A tyrosine, the only aromatic residue of the site, sits on a helix beside a stretch of loop and strand in the target, a helix-turn-helix domain-containing protein from Sphingomonadales. The binder is a nanobody (VHH).

Target sequence: MPPRSGHPLHEANLPEPISMRINDACRFTGISRSTLYLLIASGDIEIIKLGASTLVVTESLRRFVNEKRRRAS

Starting nanobody: QVQLQESGGGLVQAGGSLRLSCTVSGRSISSLDVGWFRQAAGKGREFVAAMLVFAGGAYHTDSVKGRFTISKDSAKNTMYLQMNSLKPEDTAVYYCAHYDLNISFSGLRNVSNWGQGTQVTVSS

Backbone model:
């Protein structure tokens, strides 16, 4: 979900999160939890295990969405 | 680093069944994220099924749901892929895989290492 103000796309001043929790990744992309796990298993989406935490790599989400957008055209 | 060895491939008629095995050495399979991929002639390696400890379950690609079942046997340190209702389209080399979910090493992200593969051929 984008911020309330503007689109901080690839802005230089505010870093986007490097990673996010599974639930946040689902909200960020609109992808269901089960589908996200399938994409992790297939290798389309990357994660980092940090102790008990599982974090989704933000760049992998953007790359996945970009690949889907490019192929739709 | 774990080592993986597949077995159980072969020739089978359409509608038949096979069970693939992947024996793991180096670490206990009960704590590992593991899965199966396959590669048909002339195609890239594609995901089939996985058991992900962190996600608490088994995951199967849509084309094999209801026909293939992934499982583990901790006593034998072995993962299985039970393949039922086999179709000619299932013909491929099947690879077992270990996910190192902290590091991506390959073009198939999250998979750190592979077995050597076992051929499954389904005749019509």
């Amino acid at each position: 979900m984008p911020p309330r103000s503007g689109h901080p796309l690839h802005e230089a001043n505010l870093p986007e999160p490097i990673s996010m929790r599974i639930n946040d990744a689902c909200r960020f992309t609109g992808i269901s939890r089960s589908t996200l796990y399938l994409l992790i298993a297939s290798g389309d989406i990357e994660i980092i295990k940090l102790g008990a935490s599982t974090l989704v790599v933000t760049e992998s989400l953007r790359r996945f969405v970009n690949e889907k957008r490019r192929r739709a055209s | 680093q774990v080592q993986l060895q597949e077995s159980g491939g072969g020739l089978v008629q359409a509608g038949g069944s096979l069970r693939l095995s992947c024996t793991v050495s180096g670490r206990s399979i009960s704590s590992l994220d593991v899965g199966w991929f396959r590669q048909a002639a002339g195609k890239g390696r594609e995901f089939v099924a996985a058991m992900l400890v962190f996600a608490g379950g088994a995951y199967h690609t849509d084309s094999v749901k209801g026909r293939f079942t992934i499982s583990k046997d901790s006593a034998k340190n072995t993962m299985y892929l039970q393949m039922n209702s086999l179709k000619p389209e299932d013909t491929a080399v099947y690879y077992c895989a270990h996910y190192d979910l902290n590091i991506s090493f390959s073009g198939l992200r999250n998979v750190s290492n592979w077995g050597q593969g076992t051929q499954v051929t389904v005749s019509s």

Residues are numbered sequentially along each chain, not by an antibody scheme. All structures and effects on binding are computational predictions, not measurements. Each mutant is made from and compared with the parent sequence, the best design up to that point.

## F54V

With F54V, the modelled interface is plausibly less stable. The binder's F54, in CDR2, lies against target Y37, I47, K49 and T54, whereas the valine mutant has no reliable pose. Valine is probably too short to span this patch.

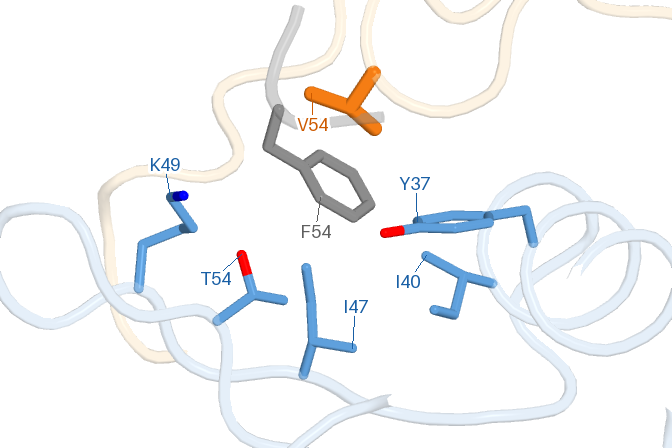
F54V near target Y37, I47, K49 and T54, with the old side chain gray, the new one orange and target residues blue. In every panel, a dashed line is a polar contact in that particular model; the discussion ignores those that don't recur across predictions.

## S104V

The S104V mutant looks like neither a better nor a worse binder in the prediction. Serine in CDR3 grazes target E46, while valine rests on I48. The new hydrophobic contact brings no evident benefit, so the parent sequence stands.

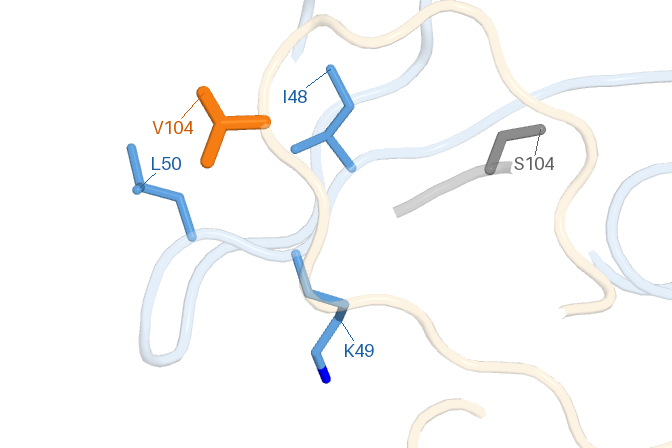
S104V near target I48, K49 and L50, with the old binder laid onto the new pose.

## Y99M

Y99M is predicted to bind far less tightly. Y99, in CDR3, packs against target A41 and hydrogen-bonds to its backbone. Methionine has neither ring nor hydroxyl, and its pose is uncertain.

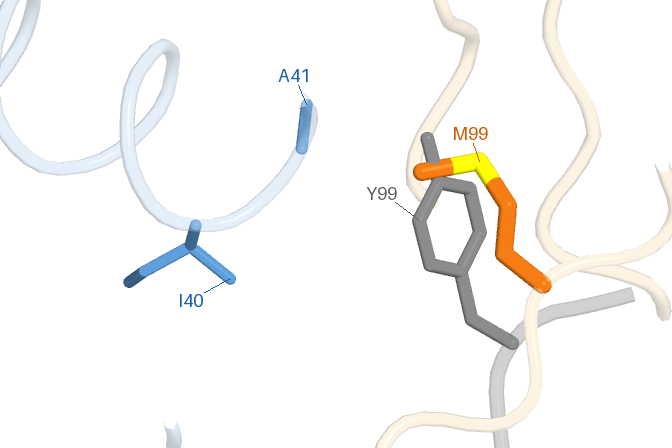
Y99M beside target I40 and A41.

## N110I

For N110I, the predicted outcome is a loss of affinity. This CDR3 asparagine hydrogen-bonds to the backbone of target I40 and I45. An isoleucine side chain cannot form such bonds, which may explain why no dependable pose emerges.

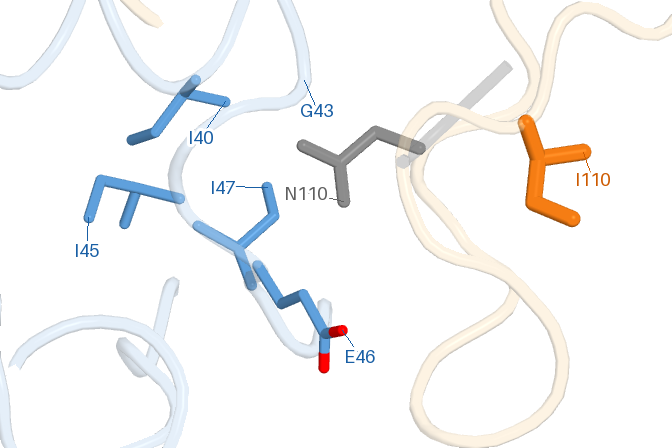
N110I near target I40, I45 and I47.

## Y99L

The modelled interface after Y99L is much less stable, with no trustworthy pose. Leucine is hydrophobic but cannot replace the tyrosine's hydrogen bond to target A41.

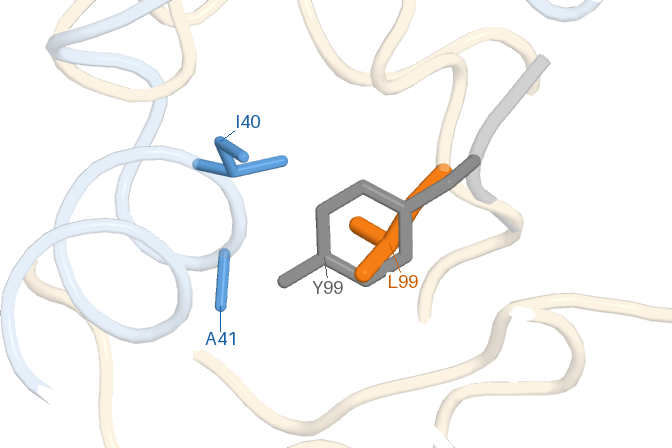
Y99L laid onto the earlier pose, beside target I40 and A41.

## Y99V

Y99V looks like a far worse binder in the prediction, and its placement is unresolved. Short and nonpolar, valine probably lacks both the reach and the chemistry to engage target A41.

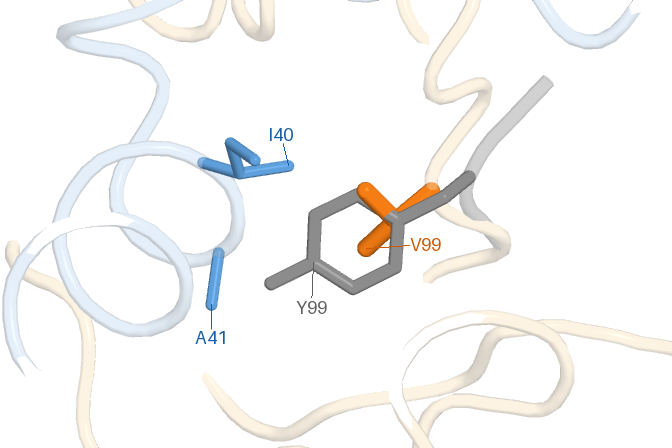
Y99V laid onto the earlier pose, beside target I40 and A41.

## L101S/N102S/I103S

The L101S/N102S/I103S mutant is expected to bind more tightly and becomes the parent sequence. Previously, in CDR3, L101 packed against target I47 and K49, N102 against K49, and I103 made no lasting contact. Now S101 and S103 form hydrogen bonds with K49 involving backbone atoms, and S102 just brushes it.

The pose shifts: binder Y59 gains target A41, and F105 gains I40 and A41, while F54 leaves Y37 and Y99 loses its hold on A41. Smaller side chains may let the loop approach the target strand, but no single substitution can be credited.

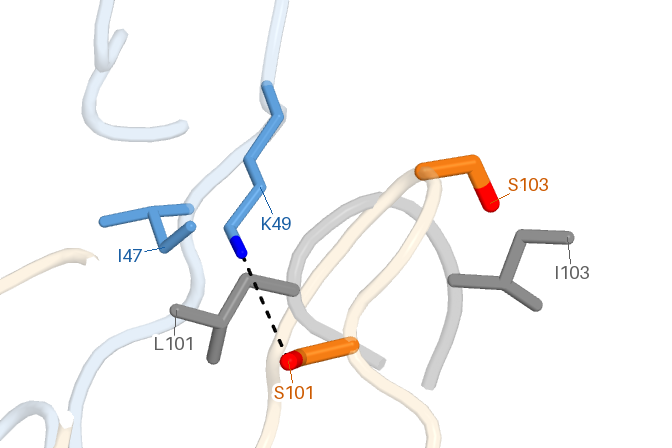
L101S and I103S beside target I47 and K49.

## L108G

For L108G, the prediction is a gain of affinity, and the substitution is carried forward. The CDR3 leucine has no persistent target contact, and glycine only skims target G43.

The pose moves again. Binder F47 packs against target L38, and F54 against Y37 and T54, while the Y59 contact with A41 and the S101 and S103 hydrogen bonds to K49 disappear. Glycine's flexibility may help the aromatic residues settle.

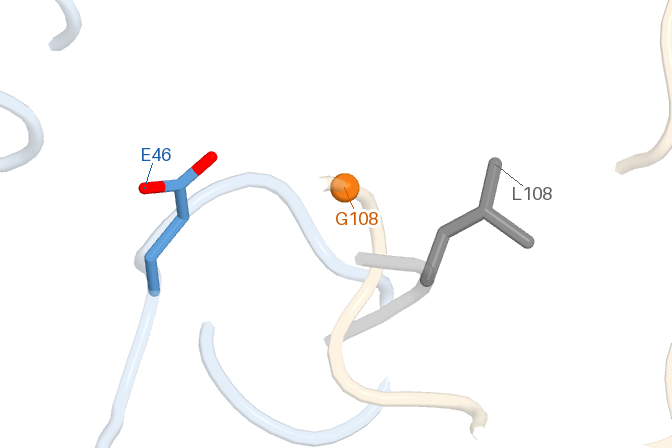
L108G near target E46, with the old binder laid onto the new pose.

## L52Y

After L52Y, the modelled interface is far less stable. L52, in CDR2, lightly touches target Y37 and A41, and the tyrosine mutant cannot be placed with confidence. There may be too little room for a ring beside the helix.

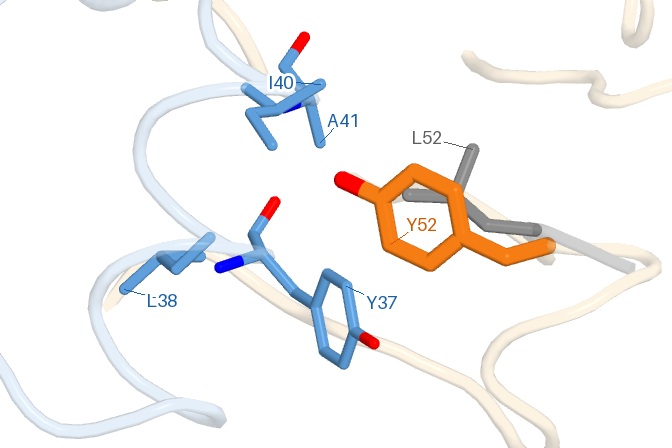
L52Y laid onto the earlier pose, near target Y37, L38 and A41.

## F54W

F54W is predicted to be a worse binder. Tryptophan keeps the phenylalanine's contacts and adds target I40, but binder Y59 loses L38, and N110 loses a hydrogen bond that it makes to the I47 backbone in the parent sequence. Together with F54V, this suggests a patch sized for phenylalanine.

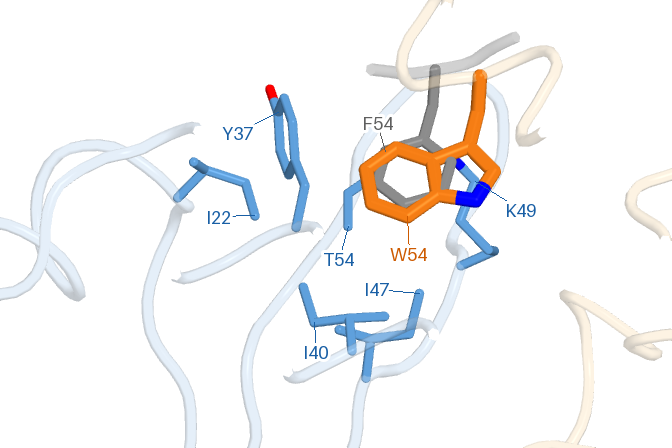
F54W among target Y37, I40, I47, K49 and T54.

## Y99T

Y99T is expected to bind much less tightly and gives no reliable pose. In the parent sequence, Y99 again packs against and hydrogen-bonds to target A41. Threonine retains a hydroxyl, but on a short side chain. All the replacements tried point to a need for tyrosine's combination of ring, reach and hydroxyl.

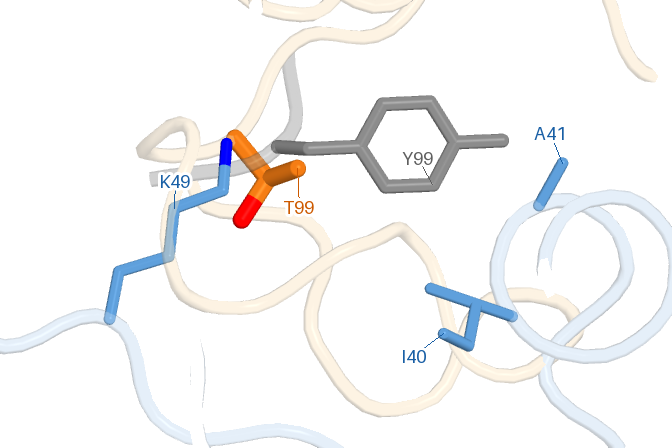
Y99T laid onto the earlier pose, near target I40, A41 and K49.

## D100G

D100G brings a predicted gain of affinity and joins the parent sequence. The CDR3 aspartate has no stable target contact, glycine only grazes target K49, and binder S101 stops packing against that lysine. These contacts do not explain the gain, which might come from a freer loop.

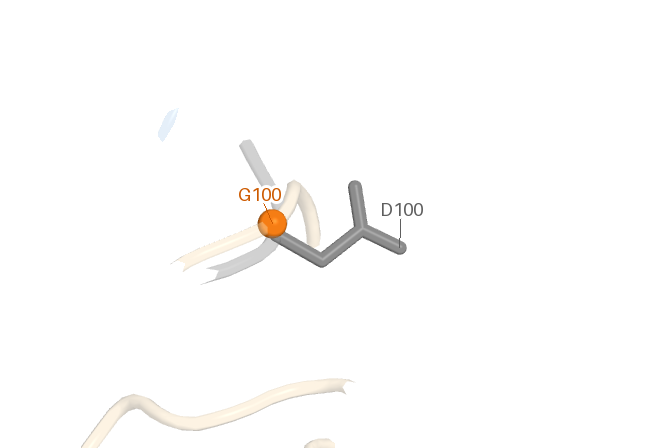
Close-up of D100G, with no target residue near enough to draw.

## A50M

With A50M, the modelled interface is plausibly less stable. A50, in CDR2, sits just within reach of target A41. Methionine packs against A41, as binder L52 and Y59 now do, but F54 loses target K49. Extra bulk at the helix may cost contact at the strand.

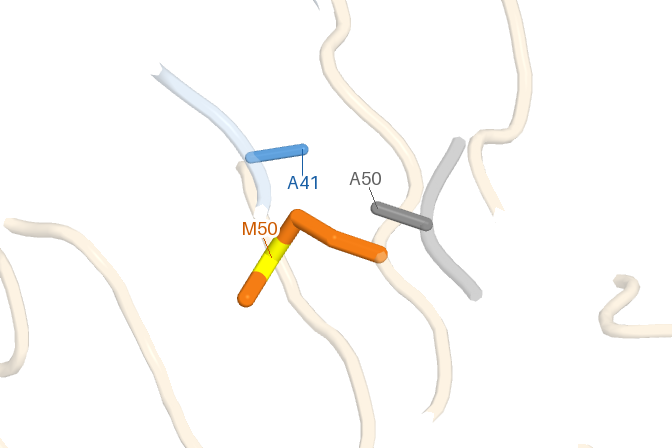
A50M beside target A41.

## A50N

A50N looks like a far worse binder in the prediction, with an uncertain pose. Asparagine would put a polar amide by the methyl group of target A41. Both substitutions here suggest that a small, nonpolar side chain fits best.

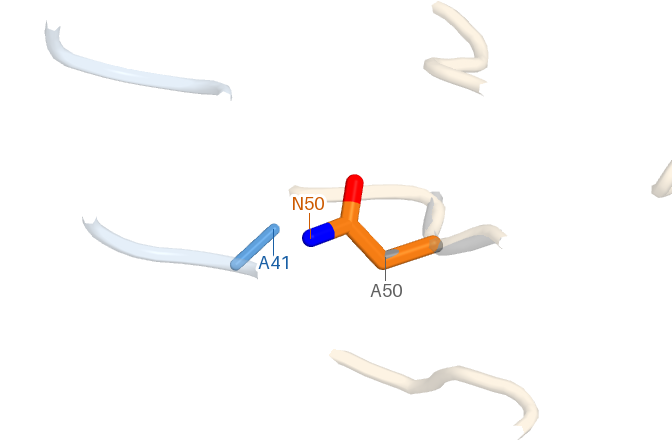
A50N laid onto the earlier pose, beside target A41.

## S101G/F105Y/N110G

The S101G/F105Y/N110G mutant is predicted to bind far less tightly. In CDR3, position 101 gives up a faint contact with target K49, and position 105 has no lasting contact before or after. N110 hydrogen-bonds to the backbone of target I40, I45 and I47 and packs against E46 and I47, whereas glycine merely skims G43, I45 and E46.

Binder F54 also trades K49 for I40, and Y99 loses a backbone hydrogen bond to K49. The missing amide is a likely cause, though this mutant does not isolate it.

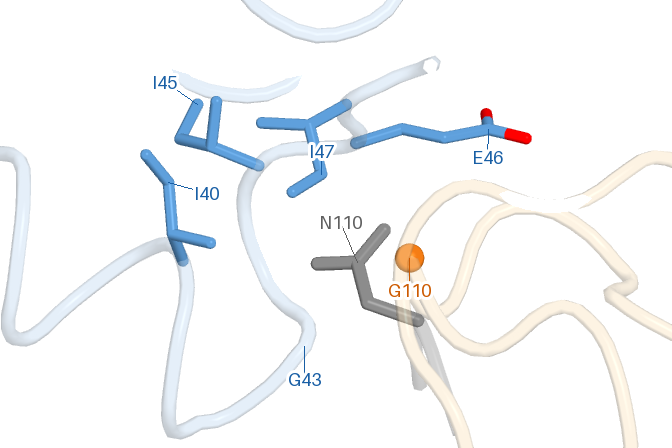
N110G near target I40, G43, I45, E46 and I47.

## D33R

For D33R, the predicted outcome is a large loss of affinity. D33, in CDR1, forms a salt bridge with target K49, and the arginine mutant has no dependable pose. Reversing the charge presumably turns attraction into repulsion.

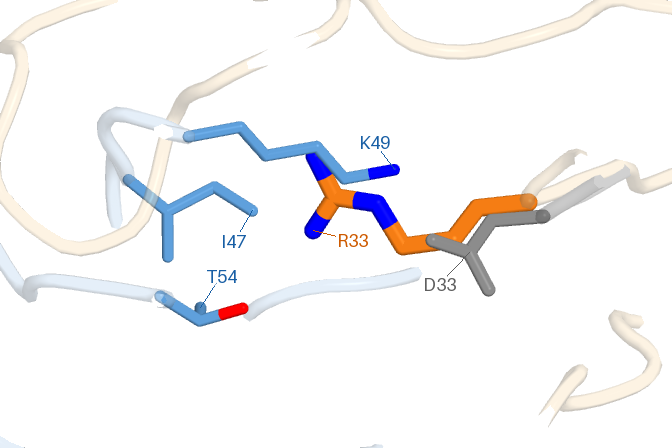
D33R laid onto the earlier pose, near target I47, K49 and T54.

## L52P/S101L/N110Q

After L52P/S101L/N110Q, the modelled interface is much less stable, and the pose is unresolved. Proline constrains CDR2 near target Y37 and A41, leucine adds bulk near K49, and glutamine lengthens the side chain that bonded to the target backbone. Any of these could be responsible.

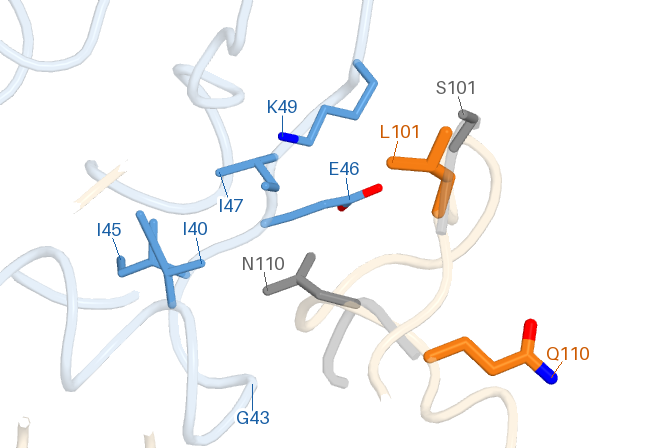
N110Q and S101L near target I40, I45, I47 and K49.

## N110S

N110S is predicted to be a far worse binder. Serine only brushes target I40, I45 and E46, and the asparagine's hydrogen bonds vanish. Binder F47 loses L38 and F54 trades K49 for I40, although S101 gains a backbone hydrogen bond with K49. As with isoleucine, the absence of an amide able to both donate and accept bonds seems the likely cause.

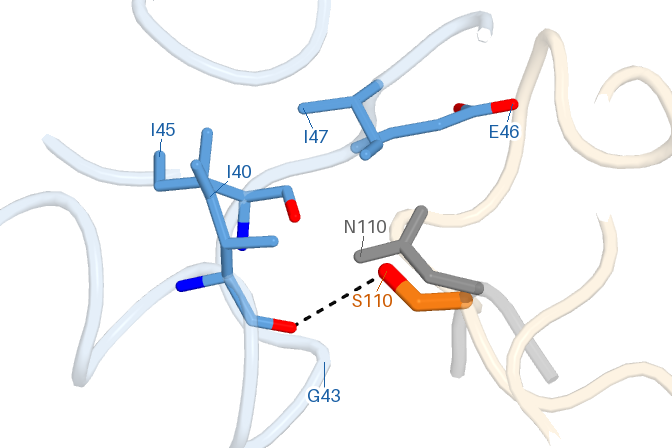
N110S near target I40, I45, E46 and I47.

## D33E/A55I/S103R

The D33E/A55I/S103R mutant is expected to bind far less tightly and lacks a reliable pose. Glutamate lengthens the acid paired with target K49, isoleucine enlarges a CDR2 residue resting on Y37, and arginine adds positive charge where S103 has no persistent contact. Their effects cannot be separated.

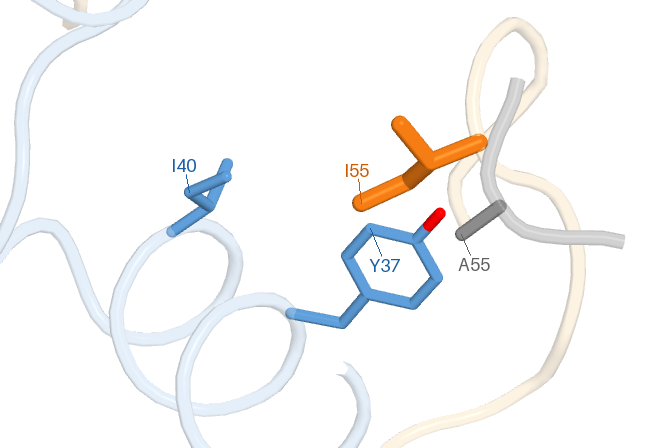
A55I beside target Y37 and I40.

## What the target wants

The best design carries D100G/L101S/N102S/I103S/L108G and is predicted to bind far better than the start, with a confidently modelled interface.

Final nanobody: QVQLQESGGGLVQAGGSLRLSCTVSGRSISSLDVGWFRQAAGKGREFVAAMLVFAGGAYHTDSVKGRFTISKDSAKNTMYLQMNSLKPEDTAVYYCAHYGSSSSFSGGRNVSNWGQGTQVTVSS

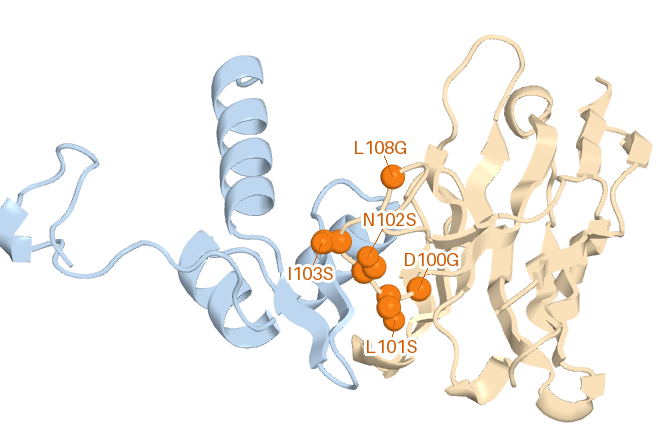
The final complex, with the target pale blue, the binder pale orange and side chains that differ from the start as orange spheres.

The predictions favor aromatic cover for the target's helix and neighboring strands. Binder F54 spans target Y37, I47, K49 and T54, and phenylalanine suits it better than valine or tryptophan. Framework F47 lies on target L38, A41 and S42, Y59 on Y37 and L38, and A55 on Y37, though none of these binder residues is varied alone.

They also favor precisely placed polar groups: tyrosine at binder position 99 for the backbone of target A41, asparagine at 110 for the backbone of I40, I45 and I47, and aspartate at 33 for the charge of K49. Small, flexible residues are preferred at CDR3 positions 100 to 103 and 108, where the benefit may be indirect.

The changes to avoid, on these predictions, are replacing Y99 or N110, putting a positive charge at 33, and adding bulk at 50, 52 or 54, even where it creates new contacts.